The target is a cupin type-2 domain-containing protein from the PVC group of bacteria.

Target sequence: MKNKFLLIGLFAATSLFSEETWVHPHDDMKQYSMHGNFQKGLATKSMGAKEFEVWRASIAVGSKTPLHVHETEEVFIVLKGKIHAVVGDQEFDCIAPATLICPANIPHQLINIGDEPTDQILVLGVDSKIHNMNGDEMKLPWRE

Starting binder: DAEVYKELDKLVDESKELIKKYKDDPEKLKEIFKYFSDTAEELTGEDPVNIAYFMIIWLGDVFTDVAYDAMKENLKDYLGDPEDYEEVIKYIR

In silico complex, binder last:
Amino acid sequence: MKNKFLLIGLFAATSLFSEETWVHPHDDMKQYSMHGNFQKGLATKSMGAKEFEVWRASIAVGSKTPLHVHETEEVFIVLKGKIHAVVGDQEFDCIAPATLICPANIPHQLINIGDEPTDQILVLGVDSKIHNMNGDEMKLPWRE
Amino acid sequence: DAEVYKELDKLVDESKELIKKYKDDPEKLKEIFKYFSDTAEELTGEDPVNIAYFMIIWLGDVFTDVAYDAMKENLKDYLGDPEDYEEVIKYIR
């Protein structure tokens, strides 16, 4: 509304349309930690992403993700470490640098089989729902 | 430390077995969830909010409605701050 007064449109535009909505420094992002899985939401719906969601994630030595399912495909860009991937009834190793494409609606699990923490970037649909094997939605705090 | 995560995997597996065994027993389920949250915190030193996310995400694939209710009761006691509780329960069905 400040867009109803003559002093208006300029102030709203200048204050809120700046590069602040476009550039998101990683040092400002909250990291979530559970069972040796570390995640940051790099680009999420609340940050202004409209089609793609992007995370940065790490799996500690000796740890793994839970087995889970995405409603959209998920792309893993593995920058560091060694990951054993279980995707449906298939298994294979992703040794950095590598890209893994997990199809929609196929259960998958990532397991750190190396001697250092992994480092990966994940890309998925911004509206992708993620479910556990009970069929319940896994709502993840780094997506908010 | 890889040894900590092996112990956490064991805790997860044992807890899932107990949750399935006592799926209709709210008092046993509360005991199981209390043991889980206390033990996971002891092993990791993680913030209680992160322990709550760990419990929800890693155990949730064996929950019945009775287990969800028992877990919410445990989290209410385990998380001292009502704002933390209200935030965490957004991630429960």

Every structure and outcome here is a computer prediction, with nothing measured in a lab.

The starting binder is our first working design, the one a variant is built on and compared with. We begin with E46M+I57Q+Y91E. The binder's E46 hydrogen-bonds to the target's S33, I57 rests against M34 and L140, and Y91 lies along K139, L140, P141 and E144. This variant is predicted to bind far less tightly, with no reliable placement on the target, and we drop it. Putting polar groups against greasy residues is a plausible cause, but the three effects can't be separated.

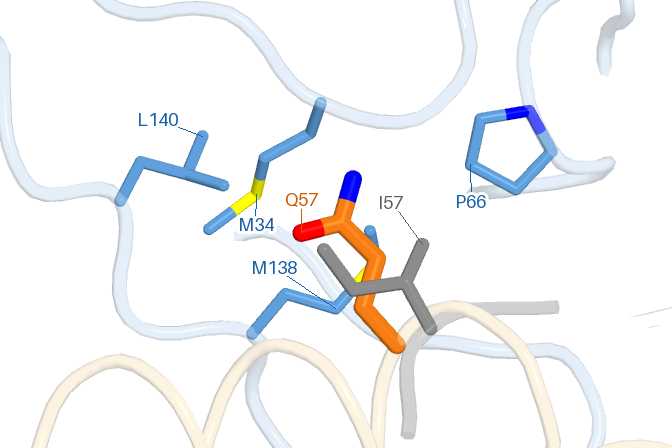
I57Q beside the target's M34, P66, M138 and L140, with the old side chain in gray, the new in orange and target residues in blue. The close-ups each come from a single predicted structure, whose polar contacts are dashed; a bond that most other predictions lack is treated as absent in the text.

Y53W changes a tyrosine on the binder's third helix that touches the target's Y32, M34 and P141. Carrying it, the binder is expected to attach more firmly, and this becomes the working design. Tryptophan keeps M34 and P141, though Y32 drops out in this model. With no new partners, the gain may come from a broader ring covering the same nonpolar surface better.

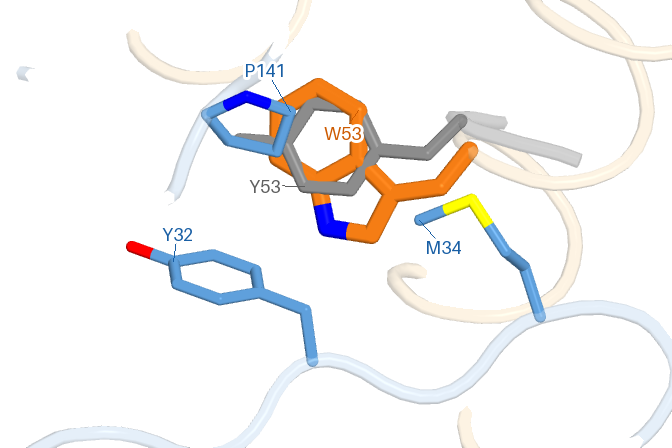
Y53W with the target's Y32, M34 and P141.

Next is T44S+I57F+Y91F. The binder's T44 has no consistent partner, I57 meets the target's M34 and L140, and Y91 meets K139, L140 and P141. Against the working design, this variant comes out far tighter in the prediction, and all three replacements carry forward. F57 keeps isoleucine's partners and adds M138, K139 and P141, while F91 holds the same neighbors and S44 stays uninvolved. The binder's D61 also trades its contact with N132 for a hydrogen bond to the M133 backbone. Fuller packing at 57 is a tempting explanation, though this variant alone can't assign credit.

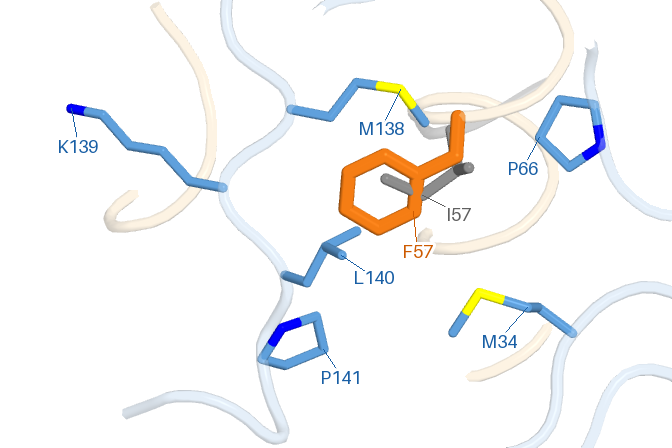
I57F among the target's M34, P66, M138, K139, L140 and P141.

L8M replaces a leucine on the first helix that leans on the target's H35. The variant is predicted to bind about as tightly as the working design, so leucine stays. Methionine touches the same histidine, suggesting that either medium-sized nonpolar side chain can do this job.

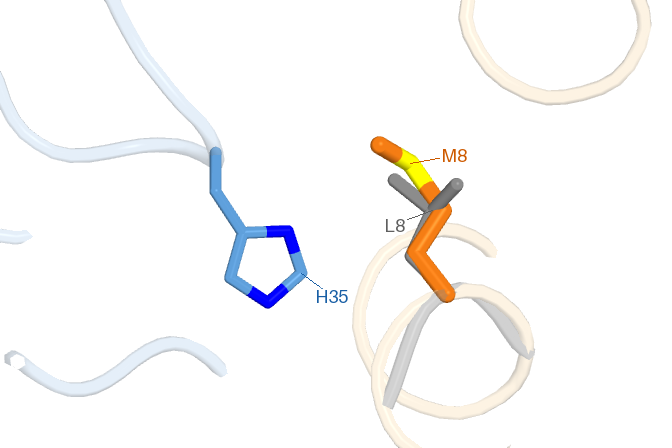
L8M next to the target's H35.

F57V swaps the ring that contacts the target's M34 and the stretch from M138 to P141. With valine, the binder should attach far less firmly according to the model, and we keep F57. Valine reaches only M34. This isolates the position and suggests that being hydrophobic isn't enough: the side chain must be large enough to span both parts of the patch.

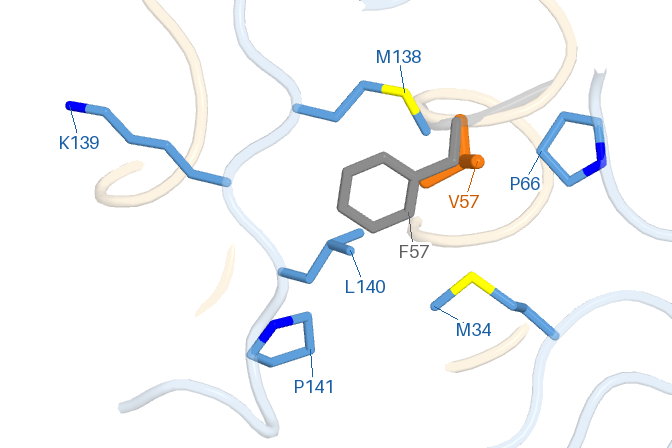
F57V with the target's M34, P66 and M138 through P141.

F91Y restores the hydroxyl to a ring lying against the target's K139, L140 and P141. Side by side, variant and working design have about the same predicted affinity, and F91 remains. The contacts are unchanged, so the ring seems to do the work. That also makes Y91F an unlikely source of the earlier large gain.

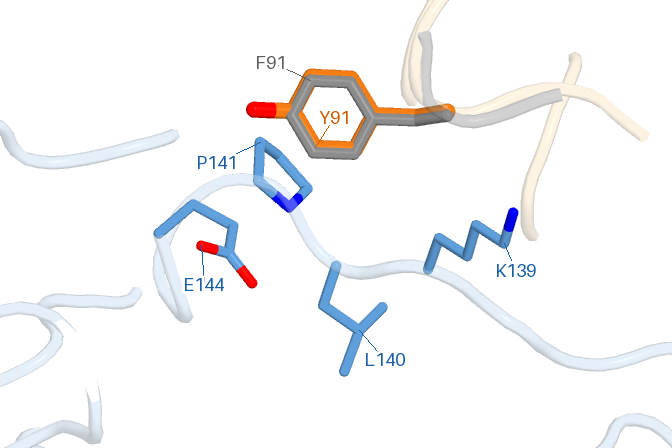
F91Y near the target's K139, L140, P141 and E144.

D9K+F54Y+W58M changes three binder residues around the target's H35. D9 hydrogen-bonds to it and forms a salt bridge with K64, F54 presses against it, and W58 touches it along with M34, N37, T65 and P66. The variant is predicted to bind much less tightly, the model cannot settle on a pose, and we set it aside. Lysine may repel K64, and methionine offers less surface than tryptophan, but no single replacement can be blamed from this result.

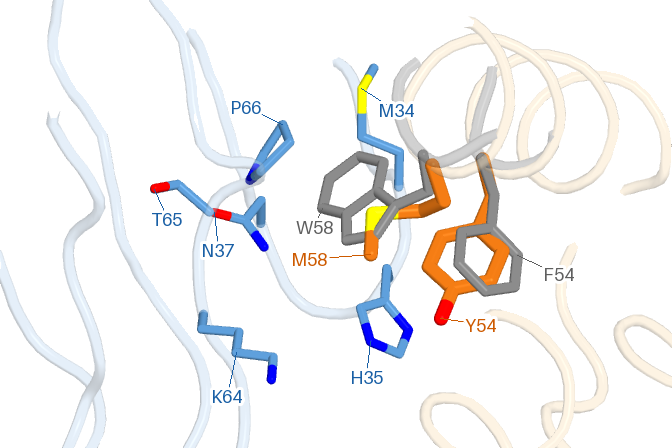
W58M and F54Y, overlaid on the earlier design's pose, with the target's M34, H35, N37, K64, T65 and P66.

E46L alters a binder loop residue that now only grazes the target's S33. Carrying leucine, the binder is expected to hold on far less firmly, with no dependable docked structure, so E46 stays. Such a faint contact doesn't explain so large a loss. The glutamate's charge or its effect on the loop might matter.

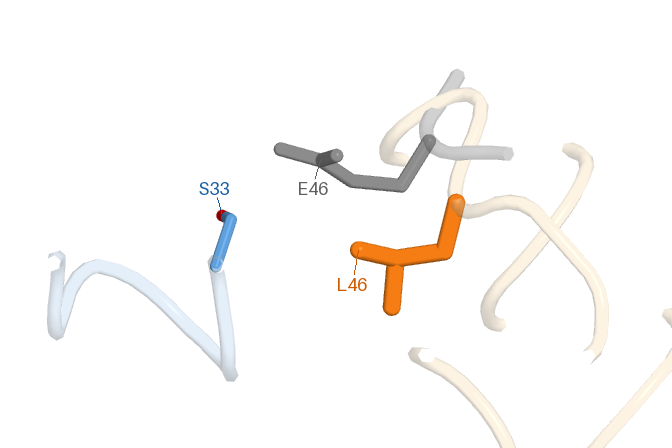
E46L beside the target's S33.

D61T replaces the loop aspartate that sits against the target's M133 and hydrogen-bonds to its backbone. Compared with the working design, the variant is far weaker in the prediction and has no trustworthy pose, and we discard it. Threonine is polar too, but its branched, neutral side chain probably can't reproduce the carboxylate's hydrogen bond.

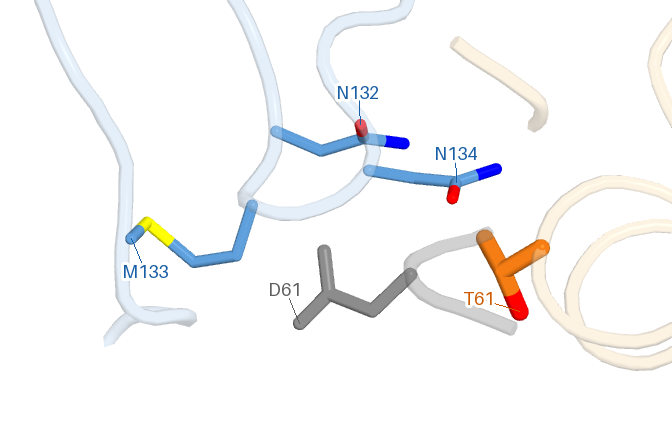
D61T, overlaid on the earlier design's pose, with the target's N132, M133 and N134.

Now W58M comes alone, changing the tryptophan that spans the target's M34, H35, N37, T65 and P66. This variant is predicted to bind far less tightly, and W58 is retained. Methionine keeps only P66. Elsewhere, the binder's Y5 loses G62, and D61 gives up its M133 hydrogen bond while touching N132. The broad ring apparently both covers this surface and steadies the binder's seating, and its removal could have been enough to undo the earlier triple.

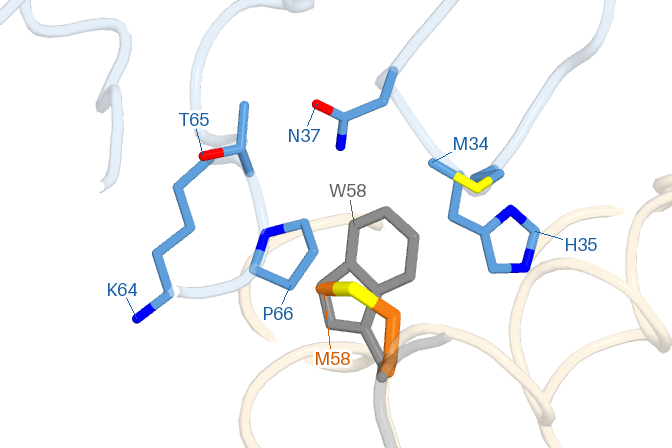
W58M among the target's M34, H35, N37, K64, T65 and P66.

Y68N changes a tyrosine on the fourth helix that lies against the target's D136 and hydrogen-bonds to it. With asparagine, the modelled attachment is much less firm, so tyrosine stays. N68 has no lasting target contact, and the binder's D61 again loses its bond to M133. Asparagine can donate hydrogen bonds, but it is probably too short to deliver one here.

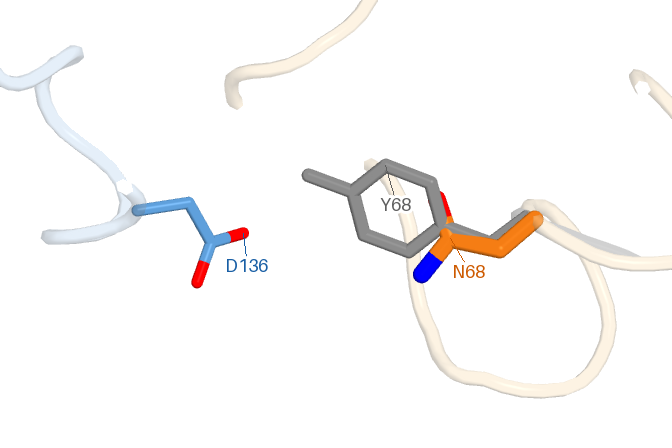
Y68N with the target's D136.

In F54Y+D61G+F91Y, the old residues contact the target's H35, M133 and K139 through P141, respectively. Set against the working design, the variant's computed binding is far weaker, and none of it carries forward. Y54 still meets H35, while G61 merely brushes N132, M133 and N134. New hydrogen bonds appear from the binder's Y91 to E144 and from E46 to S33, but they don't compensate. Since F91Y alone made little difference and D61T was costly, losing the aspartate is the likeliest cause, though F54Y may contribute.

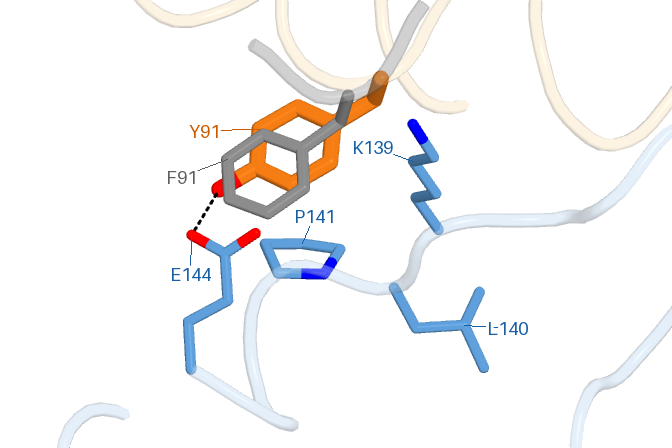
F91Y with the target's K139, L140, P141 and E144.

D9Y replaces the aspartate that hydrogen-bonds to the target's H35 and pairs with K64. The variant is predicted to bind far less tightly, and D9 stays. Tyrosine does find partners, touching S63 and K64 and hydrogen-bonding to S63 and the K64 backbone. But the salt bridge and H35 bond are gone, and the binder's W58 shifts toward K64 and away from M34, H35 and N37, while E46 meets H35. The new contacts seem to come at the cost of more valuable ones.

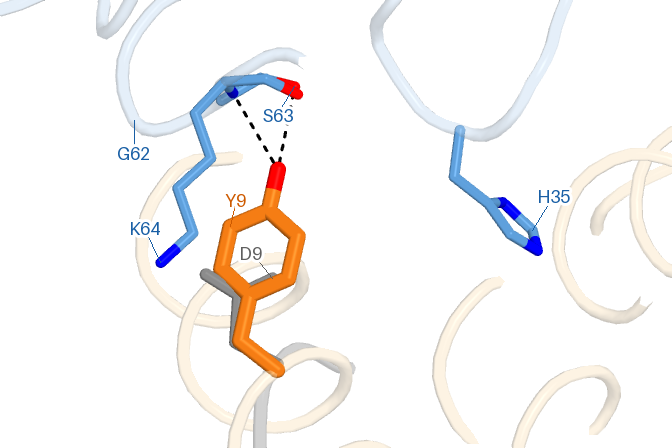
D9Y near the target's H35, G62, S63 and K64.

G60Y adds a ring at the end of the third helix, where the binder's backbone hydrogen-bonds to the target's N132. Carrying it, the binder is expected to attach far less firmly, and no convincing pose emerges, so we keep glycine. A bulky side chain may block that close approach, or disfavor a backbone turn that glycine makes easily.

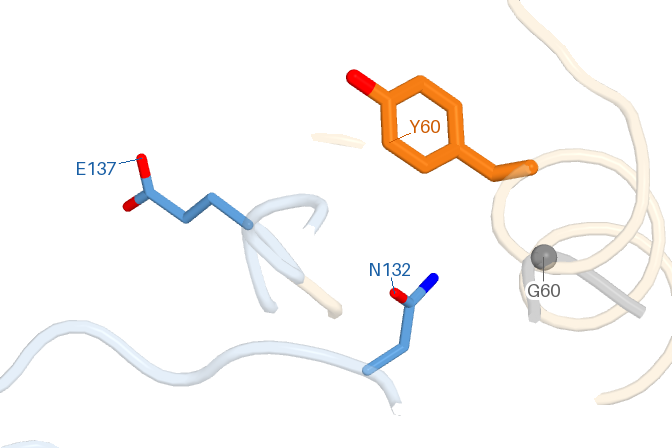
G60Y, overlaid on the earlier design's pose, with the target's N132 and E137.

Y5L changes a first-helix tyrosine that covers the target's H35, G36, A60, G62 and S63. Next to the working design, the variant is weaker in the prediction, a clear if less drastic loss, and Y5 remains. Leucine retains only H35 and G62. A flat ring probably suits this stretch because glycine and alanine leave backbone exposed for it to lie against.

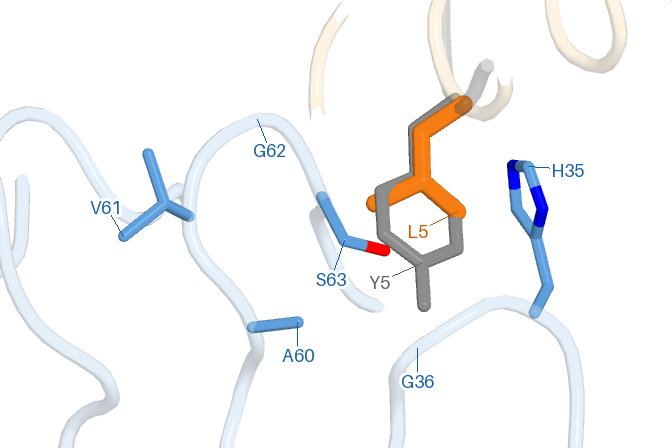
Y5L with the target's H35, G36 and A60 through S63.

E46K reverses the charge of the loop glutamate that just skims the target's S33. This variant is predicted to bind far less tightly, without a credible pose, and is not kept. Leucine and lysine now give the same result, which suggests a need for glutamate or its negative charge, though the contacts don't reveal why.

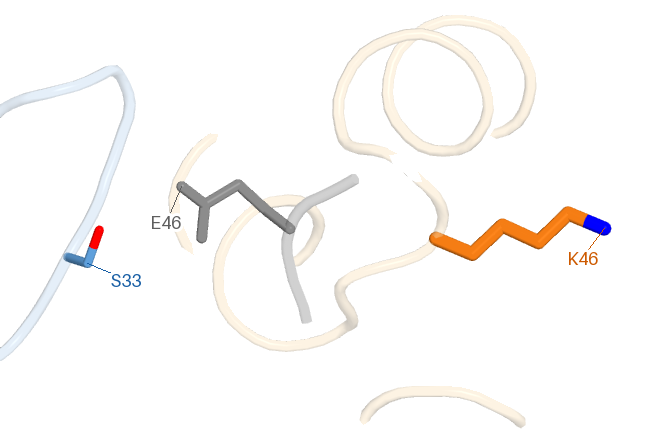
E46K, overlaid on the earlier design's pose, beside the target's S33.

The best design overall is T44S+Y53W+I57F+Y91F, with a confidently modelled interface and far tighter predicted binding than the start.

Final binder: DAEVYKELDKLVDESKELIKKYKDDPEKLKEIFKYFSDTAEELSGEDPVNIAWFMIFWLGDVFTDVAYDAMKENLKDYLGDPEDYEEVIKFIR

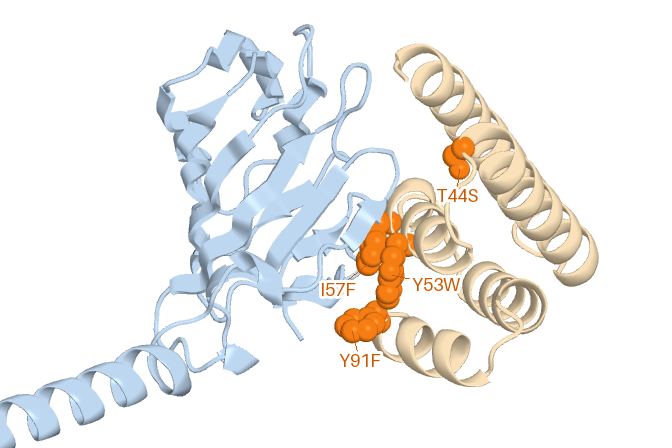
The final complex, with the target in pale blue, the binder in pale orange and side chains that differ from the start as orange spheres.

Against this target, the predictions favor large aromatic side chains at the heart of the interface. The binder's W53 and F57 cover the patch around the target's M34 and P141, W58 bridges the H35 and P66 regions, and Y5 lies across H35, G36 and the loop around G62. Position 91 accepts phenylalanine or tyrosine, and position 8 leucine or methionine.

Around that core, they favor polar groups with the right reach and charge: the binder's D9 for the target's H35 and K64, D61 for the M133 backbone, and Y68 for D136. Glycine is preferred at binder position 60 and glutamate at 46, despite its faint contact. The changes to avoid are shrinking the rings at 5, 57, 58 or 68, crowding position 60, and giving up the acids at 9, 46 or 61, even when new hydrogen bonds appear in exchange.